# Designing an antibody against Arabidopsis FKBP13

The target is the chloroplast peptidyl-prolyl cis-trans isomerase FKBP13 from Arabidopsis thaliana: ETTSCEFSVSPSGLAFCDKVVGYGPEAVKGQLIKAHYVGKLENGKVFDSSYNRGKPLTFRIGVGEVIKGWDQGILGSDGIPPMLTGGKRTLRIPPELAYGDRGAGCKGGSCLIPPASVLLFDIEYIGKA

The starting antibody Fv, with heavy (HC) and light (LC) chains each numbered sequentially: VH: QVQLVQSGAEVKKPGASVKVSCKGSGYDFEAYFIHWVRQAPGQRLEWIGEILVILGIAKYNQKFKGRVTLTVDISASTAYMELSSLRSEDTAVYYCARVLFLSQANFHIWGQGTLVTVSS VL: DVVMTQSPLSLPVTPGEPASISCRSSQSLSSKGGDSYLNWYLQKPGQSPQLLIYGVSNRASGVPDRFSGSGSGTDFTLKISRVEAEDVGVYYCMQARKWPTTFGQGTKVEIK

The two are predicted to dock like this:
């Protein structure tokens, strides 16, 4: 089921929409955190989901272990408040904050994420790992 | 603790094949690419290819076309790089590195390296 | 392939002095939004490479603030404001903008 929301667009072009504003602490740069997510192309095609693996992704925030749009979209940046623990946020990520002109998951001339893709991520920030 | 532990050094003759393993521990192996990079003595680092673990999708540097195969065994949390038709110029240290699928090629975590020596 | 050219290839330094390493790409690494997919790695003697700088100017976790990166387009620089004994090793730039990923030749930094 597609959930639409009114995006707030930051100066970088990264846009967000909070479905649930969390109650707990905000993420801190360098923390090991857990998040659930669904990643989609702009046409709605899902390319990845932590829910399909049955567990949230664990990663260190703000240090380039994820695409720039995630680091900026979860920690906060100009025009985007930090996510709070328990929050649910959709990010619309321009390609320069994602996989750029290379794309990802490529075999031959076909890529799971095509070059120059705008991505949509539904993110549930679980909290500190 | 997050680790990538590679198999031990190999000595091979020209024309043979080598298969280097890279065992991941302490993290969700399925959420990652494994990249392979080599370094011949006194030479620059050279990217060999990557494999998206969960789907087994591999992309190769065309320099190695037809000679390299990347595979994974998810149940063993292990990635493999097989290089065939070995030549003396393939003598190098071979590294694996992990990158989250949700990331660009920022190689935060590397294996310890595996020396492959090709000599007659 | 994008050719990455570093200079100098050898850089002897006195502890406490600054160091600067240049990296030039054969094609622009700029994208819409100004980002370059340019990383710096340090390989200390006997060790695997370690990430120092990603996305031109961002320090990786645990990297001291004496390391800084800058540049755009085809010209990039890594600076060490005050070299320490632990900084010896070979520094590589890497581009991940175009397939295949490519590295520079390396710059060997050593204490003289």
């Amino acid at each position: 089921e597609t959930t639409s929301c009114e995006f707030s667009v930051s100066p970088s072009g990264l846009a967000f929409c909070d479905k649930v504003v969390g109650y707990g602490p905000e993420a801190v740069k360098g923390q090991l955190i857990k998040a659930h997510y669904v990643g989609k192309l702009e046409n709605g095609k899902v390319f990845d989901s932590s829910y399909n693996r049955g567990k949230p992704l664990t990663f260190r925030i703000g240090v380039g272990e994820v695409i720039k749009g995630w680091d900026q979209g979860i920690l906060g940046s100009d025009g985007i408040p930090p996510m709070l623990t328990g929050g649910k946020r959709t990010l619309r990520i321009p390609p320069e904050l994602a996989y750029g002109d290379r794309g990802a998951g490529c075999k031959g001339g076909s890529c799971l994420i095509p070059p120059a893709s705008v991505l949509l991520f539904d993110i549930e920030y679980i909290g500190k790992a | 603790q997050v680790q990538l532990v590679q198999s031990g050094a190999e000595v091979k003759k020209p024309g043979a094949s080598v298969k280097v393993s890279c065992k991941g521990s302490g993290y969700d192996f399925e959420a990652y690419f494994i990249h392979w990079v080599r370094q011949a003595p006194g030479q620059r680092l050279e990217w060999i290819g990557e494999i998206l673990v969960i789907l087994g999708i591999a992309k190769y540097n065309q320099k190695f076309k037809g000679r390299v195969t990347l595979t994974v065994d998810i149940s063993a949390s292990t990635a493999y790089m097989e290089l065939s038709s070995l030549r003396s110029e393939d003598t190098a240290v071979y590294y694996c590195a992990r990158v989250l699928f949700l990331s660009q090629a920022n190689f935060h975590i590397w294996g310890q390296g595996t020396l492959v020596t090709v000599s007659s | 392939d994008v050719v990455m050219t570093q200079s100098p290839l050898s850089l002897p330094v006195t502890p406490g002095e600054p160091a600067s390493i240049s990296c030039r790409s054969s094609q622009s690494l700029s994208s819409k939004g100004g980002d370059s997919y340019l990383n710096w790695y340090l390989q200390k003697p006997g060790q695997s490479p370690q990430l120092l700088i990603y996305g031109v100017s961002n320090r990786a976790s645990g990297v001291p603030d004496r390391f800084s990166g800058s540049g755009s387009g085809t010209d990039f620089t890594l600076k060490i404001s005050r070299v320490e004994a632990e900084d010896v090793g070979v520094y590589y730039c890497m581009q991940a903008r175009k397939w295949p990923t490519t590295f520079g030749q390396g710059t060997k930094v050593e204490i003289k």

All structures here are modeled, so every effect on binding is a prediction rather than a measurement.

## 1. HC Ile57Thr and Leu102Ile

HC Ile57 grazes target residues 105–107, while HC Leu102 sits against the target's Tyr37, Trp70 and Phe121. What do threonine and isoleucine change?

Prediction: This variant is a slightly better predicted binder, and both edits carry forward. HC Thr57 meets target Lys107. HC Ile102 keeps the aromatic contacts and adds target Leu57 and Val66, suggesting that its branching suits this hydrophobic pocket.

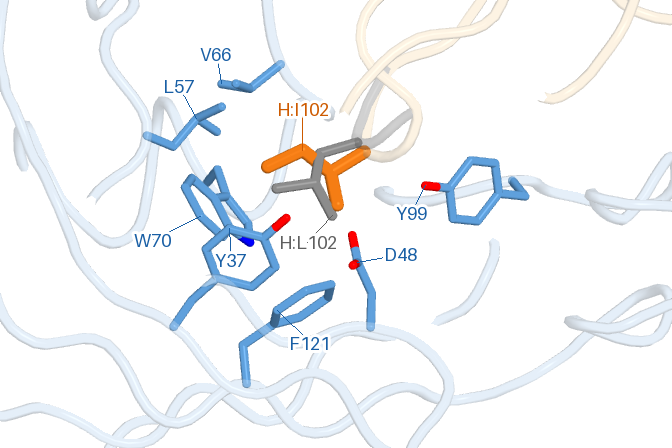
HC Leu102Ile (old side chain gray, new orange) among target residues (blue) including Tyr37, Trp70 and Phe121. Only one of the repeated predictions is pictured each time, with dashes for its possible hydrogen bonds; some don't hold up in repeat predictions, and the text doesn't count them.

## 2. HC Thr57Ile and Ser103Asn, LC Ser31Tyr

HC Thr57 touches target Lys107, HC Ser103 hydrogen-bonds to the target's Glu65 backbone, and LC Ser31 hardly reaches target Glu96. How do larger residues fare?

Prediction: The edits are predicted to improve binding, giving the new best design so far. LC Tyr31 covers target Pro95, Glu96, Gly100 and Asp101. HC Asn103 adds a bond to the target's Gly64 backbone, and HC Ile57 reaches target Cys106. Any of these could contribute.

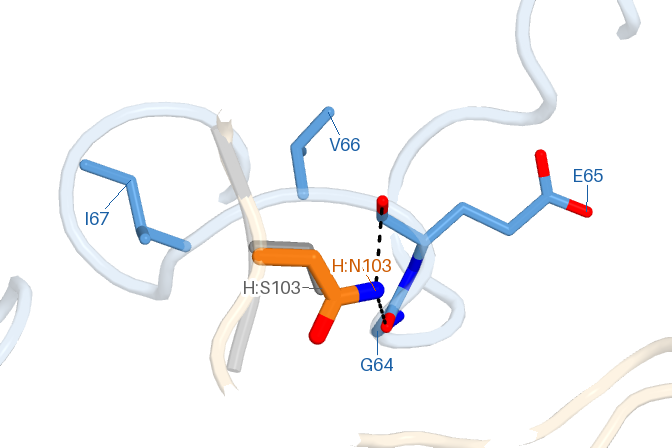
HC Ser103Asn beside target Gly64, Glu65 and Val66.

## 3. HC Leu55Tyr and Leu100Thr

HC Leu55 brushes target Leu112, and HC Leu100 rests on target Leu57 and Glu65. What if both carry hydroxyls?

Prediction: The pair is predicted to be tolerated, but is not kept. HC Tyr55 hydrogen-bonds to target Asp48 and HC Thr100 to the target's Glu65 backbone, perhaps offsetting the lost leucine packing.

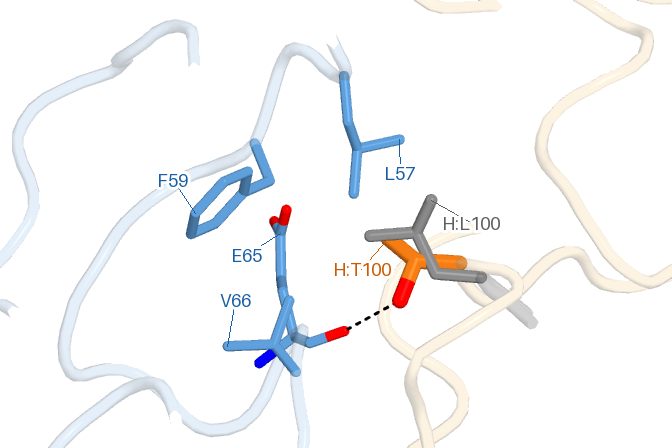
HC Leu100Thr near target Leu57, Phe59 and Glu65.

## 4. HC Ala58Phe, LC Trp99Glu

HC Ala58 skims target Cys106 and Lys107. LC Trp99 lies against target Arg102 and bonds to its backbone. What happens with phenylalanine and glutamate?

Prediction: The variant is a far poorer predicted binder, although LC Glu99 forms a salt bridge with target Arg102 and HC Phe58 contacts target Lys107. A charge pair may be no substitute for a broad ring against this arginine.

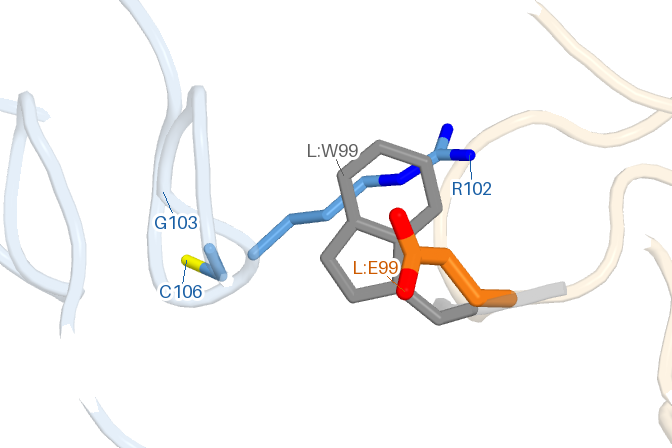
LC Trp99Glu with target Arg102, Gly103 and Cys106.

## 5. HC Asn103Ser, LC Tyr31Glu

HC Asn103 bonds to the target backbone at Gly64 and Glu65, and LC Tyr31 covers the patch around target Gly100. How do serine and glutamate compare?

Prediction: Computed binding hardly moves, and the best design so far stands. HC Ser103 trades the target Gly64 bond for contact with Val66. LC Glu31 bonds to the backbone of target Asp101, possibly balancing the repulsion between their side chains.

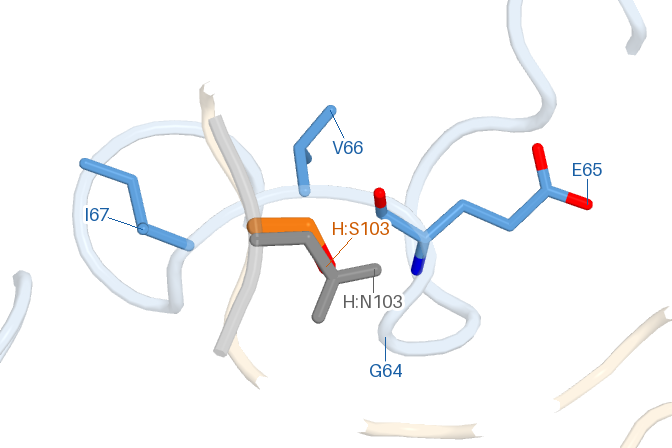
HC Asn103Ser alongside target Gly64 through Ile67.

## 6. HC Asp28Phe and Ile102Leu

HC Asp28 forms a salt bridge with target Arg53, while HC Ile102 fills the aromatic pocket. What follows from phenylalanine and a return to leucine?

Prediction: Together they are predicted to weaken binding. HC Phe28 touches target Arg53 and Lys55 but cannot pair with their charges, and HC Leu102 stays in the pocket. The lost bridge, the altered fit or both may be responsible.

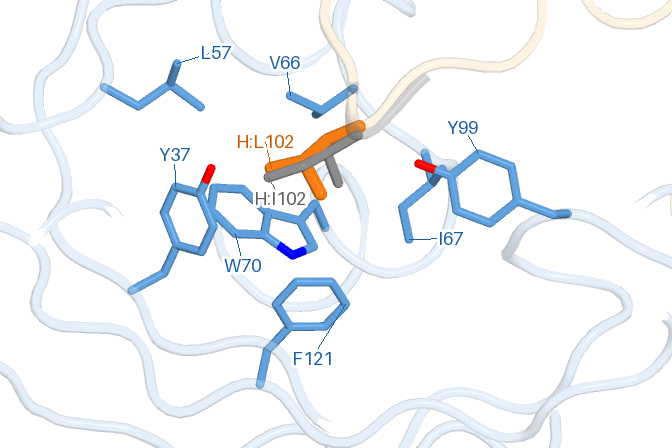
HC Ile102Leu among target Tyr37, Val66, Trp70 and Phe121.

## 7. HC Ile102Phe, LC Tyr31Asn and Trp99Gln

HC Ile102 occupies the pocket, LC Tyr31 covers the target's Gly100 patch, and LC Trp99 flanks target Arg102. What if the first gains a ring and the others lose theirs?

Prediction: The calculation strongly disfavors this variant. The antibody shifts, and HC Phe102 leaves its pocket partners for target Tyr99 and Arg102. LC Asn31 makes little contact, while LC Gln99 still touches target Arg102. Phenylalanine may be too bulky, though the missing rings could matter as much.

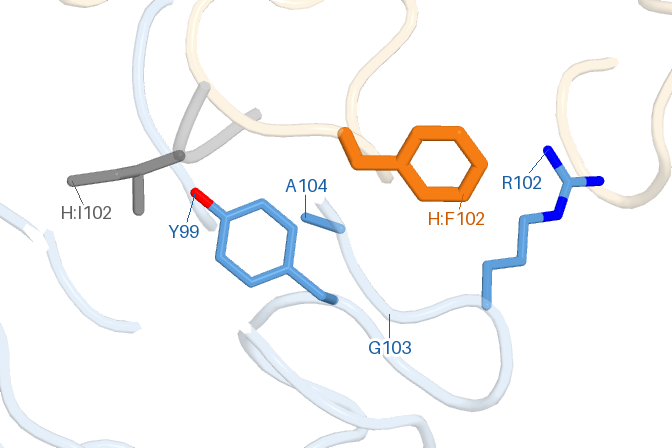
HC Ile102Phe near target Tyr99 and Arg102, with the earlier binder overlaid on the new pose.

## 8. HC Leu55Trp and Ile57Trp, LC Tyr31Arg

HC Leu55 grazes target Leu112, HC Ile57 meets target Cys106 and Lys107, and LC Tyr31 spans the target's Gly100 patch. What do two tryptophans and an arginine do?

Prediction: Modeled binding stays level, so none is kept. HC Trp55 remains peripheral, HC Trp57 contacts target Lys107 and Leu112, and LC Arg31 bonds to the target's Glu96 backbone. These positions appear permissive.

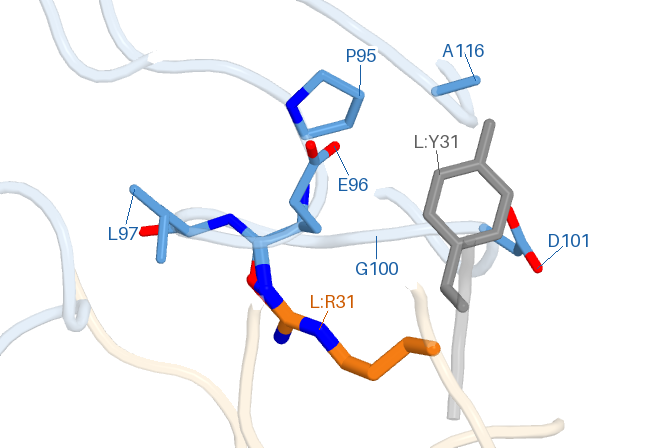
LC Tyr31Arg by target Pro95, Glu96, Gly100 and Asp101.

## 9. LC Tyr54Val and Arg97Glu

Framework residue LC Tyr54 bonds to the target backbone at Gly62 and Gly64, and LC Arg97 pairs with target Asp101. What comes of shrinking one and reversing the other's charge?

Prediction: The edits are predicted to be tolerated, though neither carries forward. Those bonds and the salt bridge disappear. New contacts from LC Asp35 and LC Tyr37 to target Lys68 may compensate.

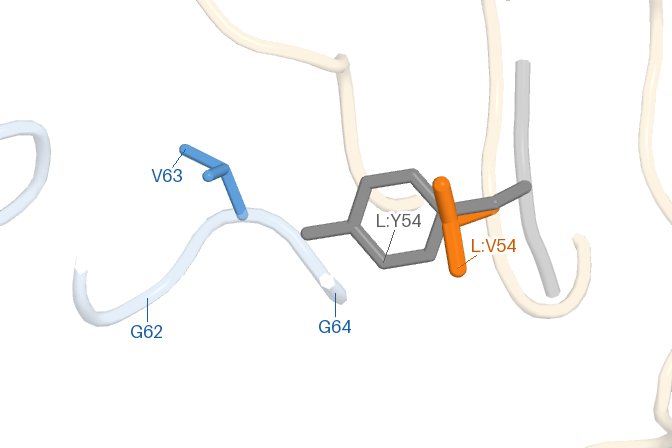
LC Tyr54Val facing target Gly62, Val63 and Gly64.

## 10. LC Tyr54Ile, Arg97Asn and Trp99Gln

LC Tyr54, Arg97 and Trp99 engage target Gly64, Asp101 and Arg102, respectively. What if all three change?

Prediction: This combination is predicted to impair binding severely. All three lose their polar interactions, though LC Ile54 and Gln99 still touch their partners. Since variant 9 tolerates other edits at the first two positions, losing the tryptophan is the likeliest cause.

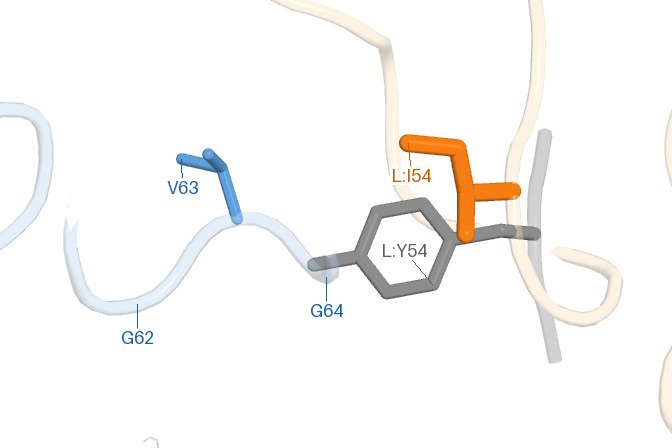
LC Tyr54Ile next to target Gly62, Val63 and Gly64.

## 11. HC Phe101Ser and Ile102Leu

HC Phe101 nestles among target Phe47, Asp48, Leu112 and Ile113, beside HC Ile102 in the pocket. How do serine and leucine fare?

Prediction: The result is a poorer predicted binder. HC Ser101 hydrogen-bonds to target Asp48, which probably cannot repay the ring's lost hydrophobic contacts. HC Leu102 remains in the pocket but may share the cost.

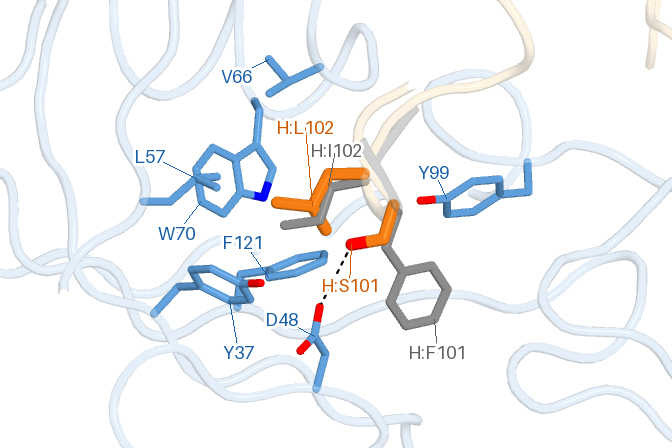
HC Phe101Ser and Ile102Leu with target Tyr37, Asp48 and Trp70.

## 12. HC Asp28Tyr and Ala105Gln

HC Asp28 pairs with target Arg53, and HC Ala105 scarcely reaches target Arg102. What do longer side chains change?

Prediction: The calculation shows no clear preference, and neither edit is kept. HC Tyr28 rests on target Arg53 and Lys55 without a salt bridge, while HC Gln105 hydrogen-bonds to target Arg102. Gain and loss may cancel.

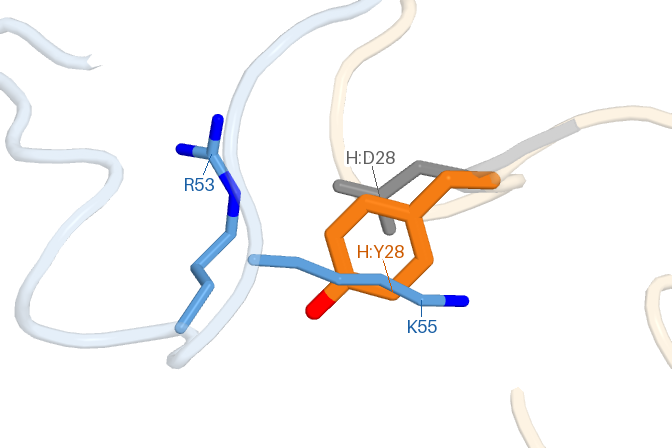
HC Asp28Tyr beside target Arg53 and Lys55.

## 13. HC Ala31Tyr, LC Lys98Tyr

HC Ala31 lightly touches target Arg53 and Leu57, and LC Lys98 forms a salt bridge with target Asp101. What does tyrosine do at each?

Prediction: Expected binding is about the same, leaving the best design so far in place. HC Tyr31 gains broad contact, including target Tyr37, Ser50 and Pro56. Salt bridges lost at LC 98 and HC Asp28 may offset it.

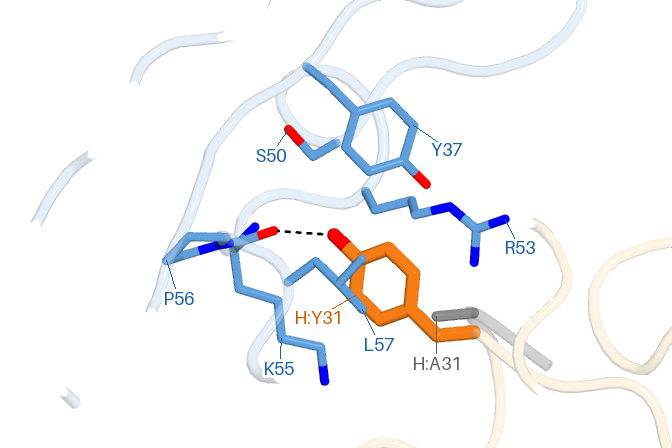
HC Ala31Tyr among target Tyr37, Ser50, Arg53 and Pro56.

## 14. HC Asn106Tyr, LC Tyr37Thr

HC Asn106 and LC Tyr37 bond to the target backbone at Gly64 and Gly100, respectively. What if one grows and the other shrinks?

Prediction: The pair is predicted to be neutral and is set aside. HC Tyr106 lies along target Val63 through Glu65 and bonds to that backbone, perhaps making up for LC Thr37, which has no lasting contact.

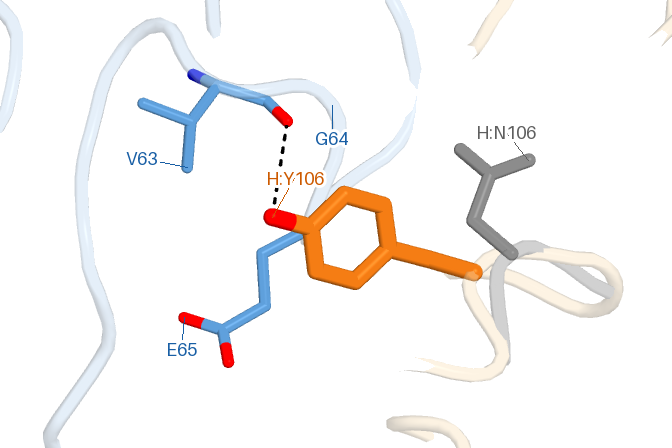
HC Asn106Tyr along target Val63, Gly64 and Glu65.

## 15. HC Asn103Ser, LC Trp99Tyr

HC Asn103 bonds to target Gly64 and Glu65, while LC Trp99 lies on target Arg102. How does serine combine with a different ring?

Prediction: The edits are predicted to strengthen binding slightly, and both are kept. LC Tyr99 still lies on target Arg102 without the backbone bond, suggesting that the ring matters more. HC Ser103 touches target Val66, and HC Ile102 regains target Leu57 and Val66, which may also help.

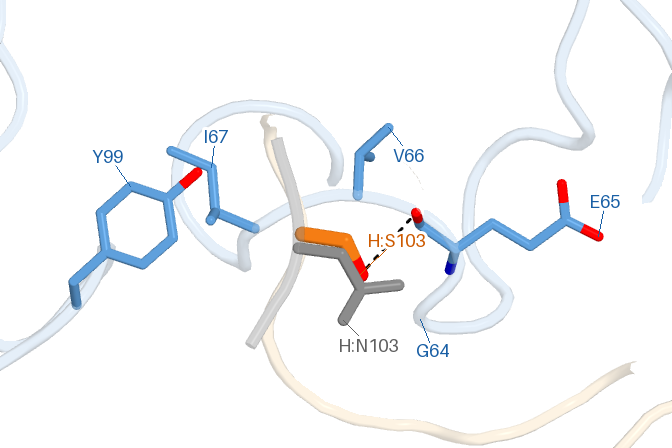
HC Asn103Ser with target Glu65, Val66 and Tyr99.

## 16. HC Phe101Met, LC Tyr99His

HC Phe101 sits among target Phe47, Asp48, Leu112 and Ile113, and LC Tyr99 flanks target Arg102. What do methionine and histidine bring?

Prediction: This variant is disfavored by the calculation. HC Met101 loses target Phe47 and Ile113, while LC His99 adds a hydrogen bond to target Arg102. Reduced aromatic surface at either site could explain the decline.

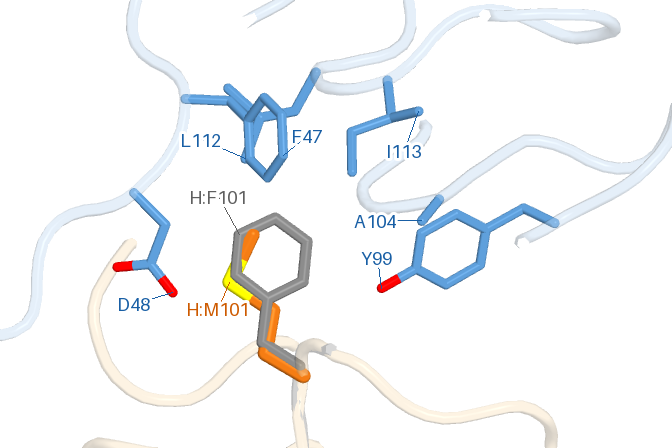
HC Phe101Met near target Phe47, Asp48, Leu112 and Ile113.

## The final design

Variant 15 is the best overall and a far better predicted binder than the start. Its net edits are HC Leu102Ile, LC Ser31Tyr and LC Trp99Tyr: VH: QVQLVQSGAEVKKPGASVKVSCKGSGYDFEAYFIHWVRQAPGQRLEWIGEILVILGIAKYNQKFKGRVTLTVDISASTAYMELSSLRSEDTAVYYCARVLFISQANFHIWGQGTLVTVSS VL: DVVMTQSPLSLPVTPGEPASISCRSSQSLSYKGGDSYLNWYLQKPGQSPQLLIYGVSNRASGVPDRFSGSGSGTDFTLKISRVEAEDVGVYYCMQARKYPTTFGQGTKVEIK

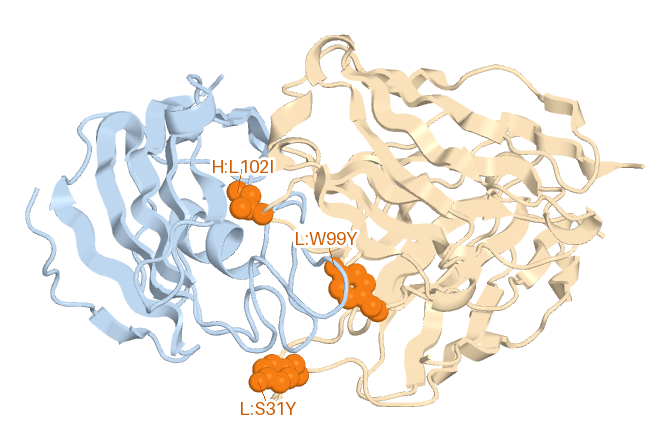
The final complex, with the target pale blue, the antibody pale orange and the changed side chains as orange spheres.

## What FKBP13 wants from a binder

Because the edits come in groups, each position's role is an inference. The predictions favor a hydrophobic anchor in the third HC binding loop: isoleucine at HC 102 against target Tyr37, Trp70 and Phe121, and phenylalanine at HC 101 against target Phe47, Leu112 and Ile113. Beside them, serine or asparagine at HC 103 bonds to the target backbone. They also favor tyrosine or tryptophan at LC 99, lying on target Arg102.

The surrounding positions look more forgiving. Tyrosine fits LC 31, but variants with glutamate or arginine there fare similarly, and extra bulk at HC 31, 55 or 57 brings no clear gain.

The calculations argue against glutamate or glutamine at LC 99, phenylalanine at HC 102 and removing the ring at HC 101. Where HC 101 or LC 99 loses its ring, a new hydrogen bond or salt bridge does not rescue predicted binding.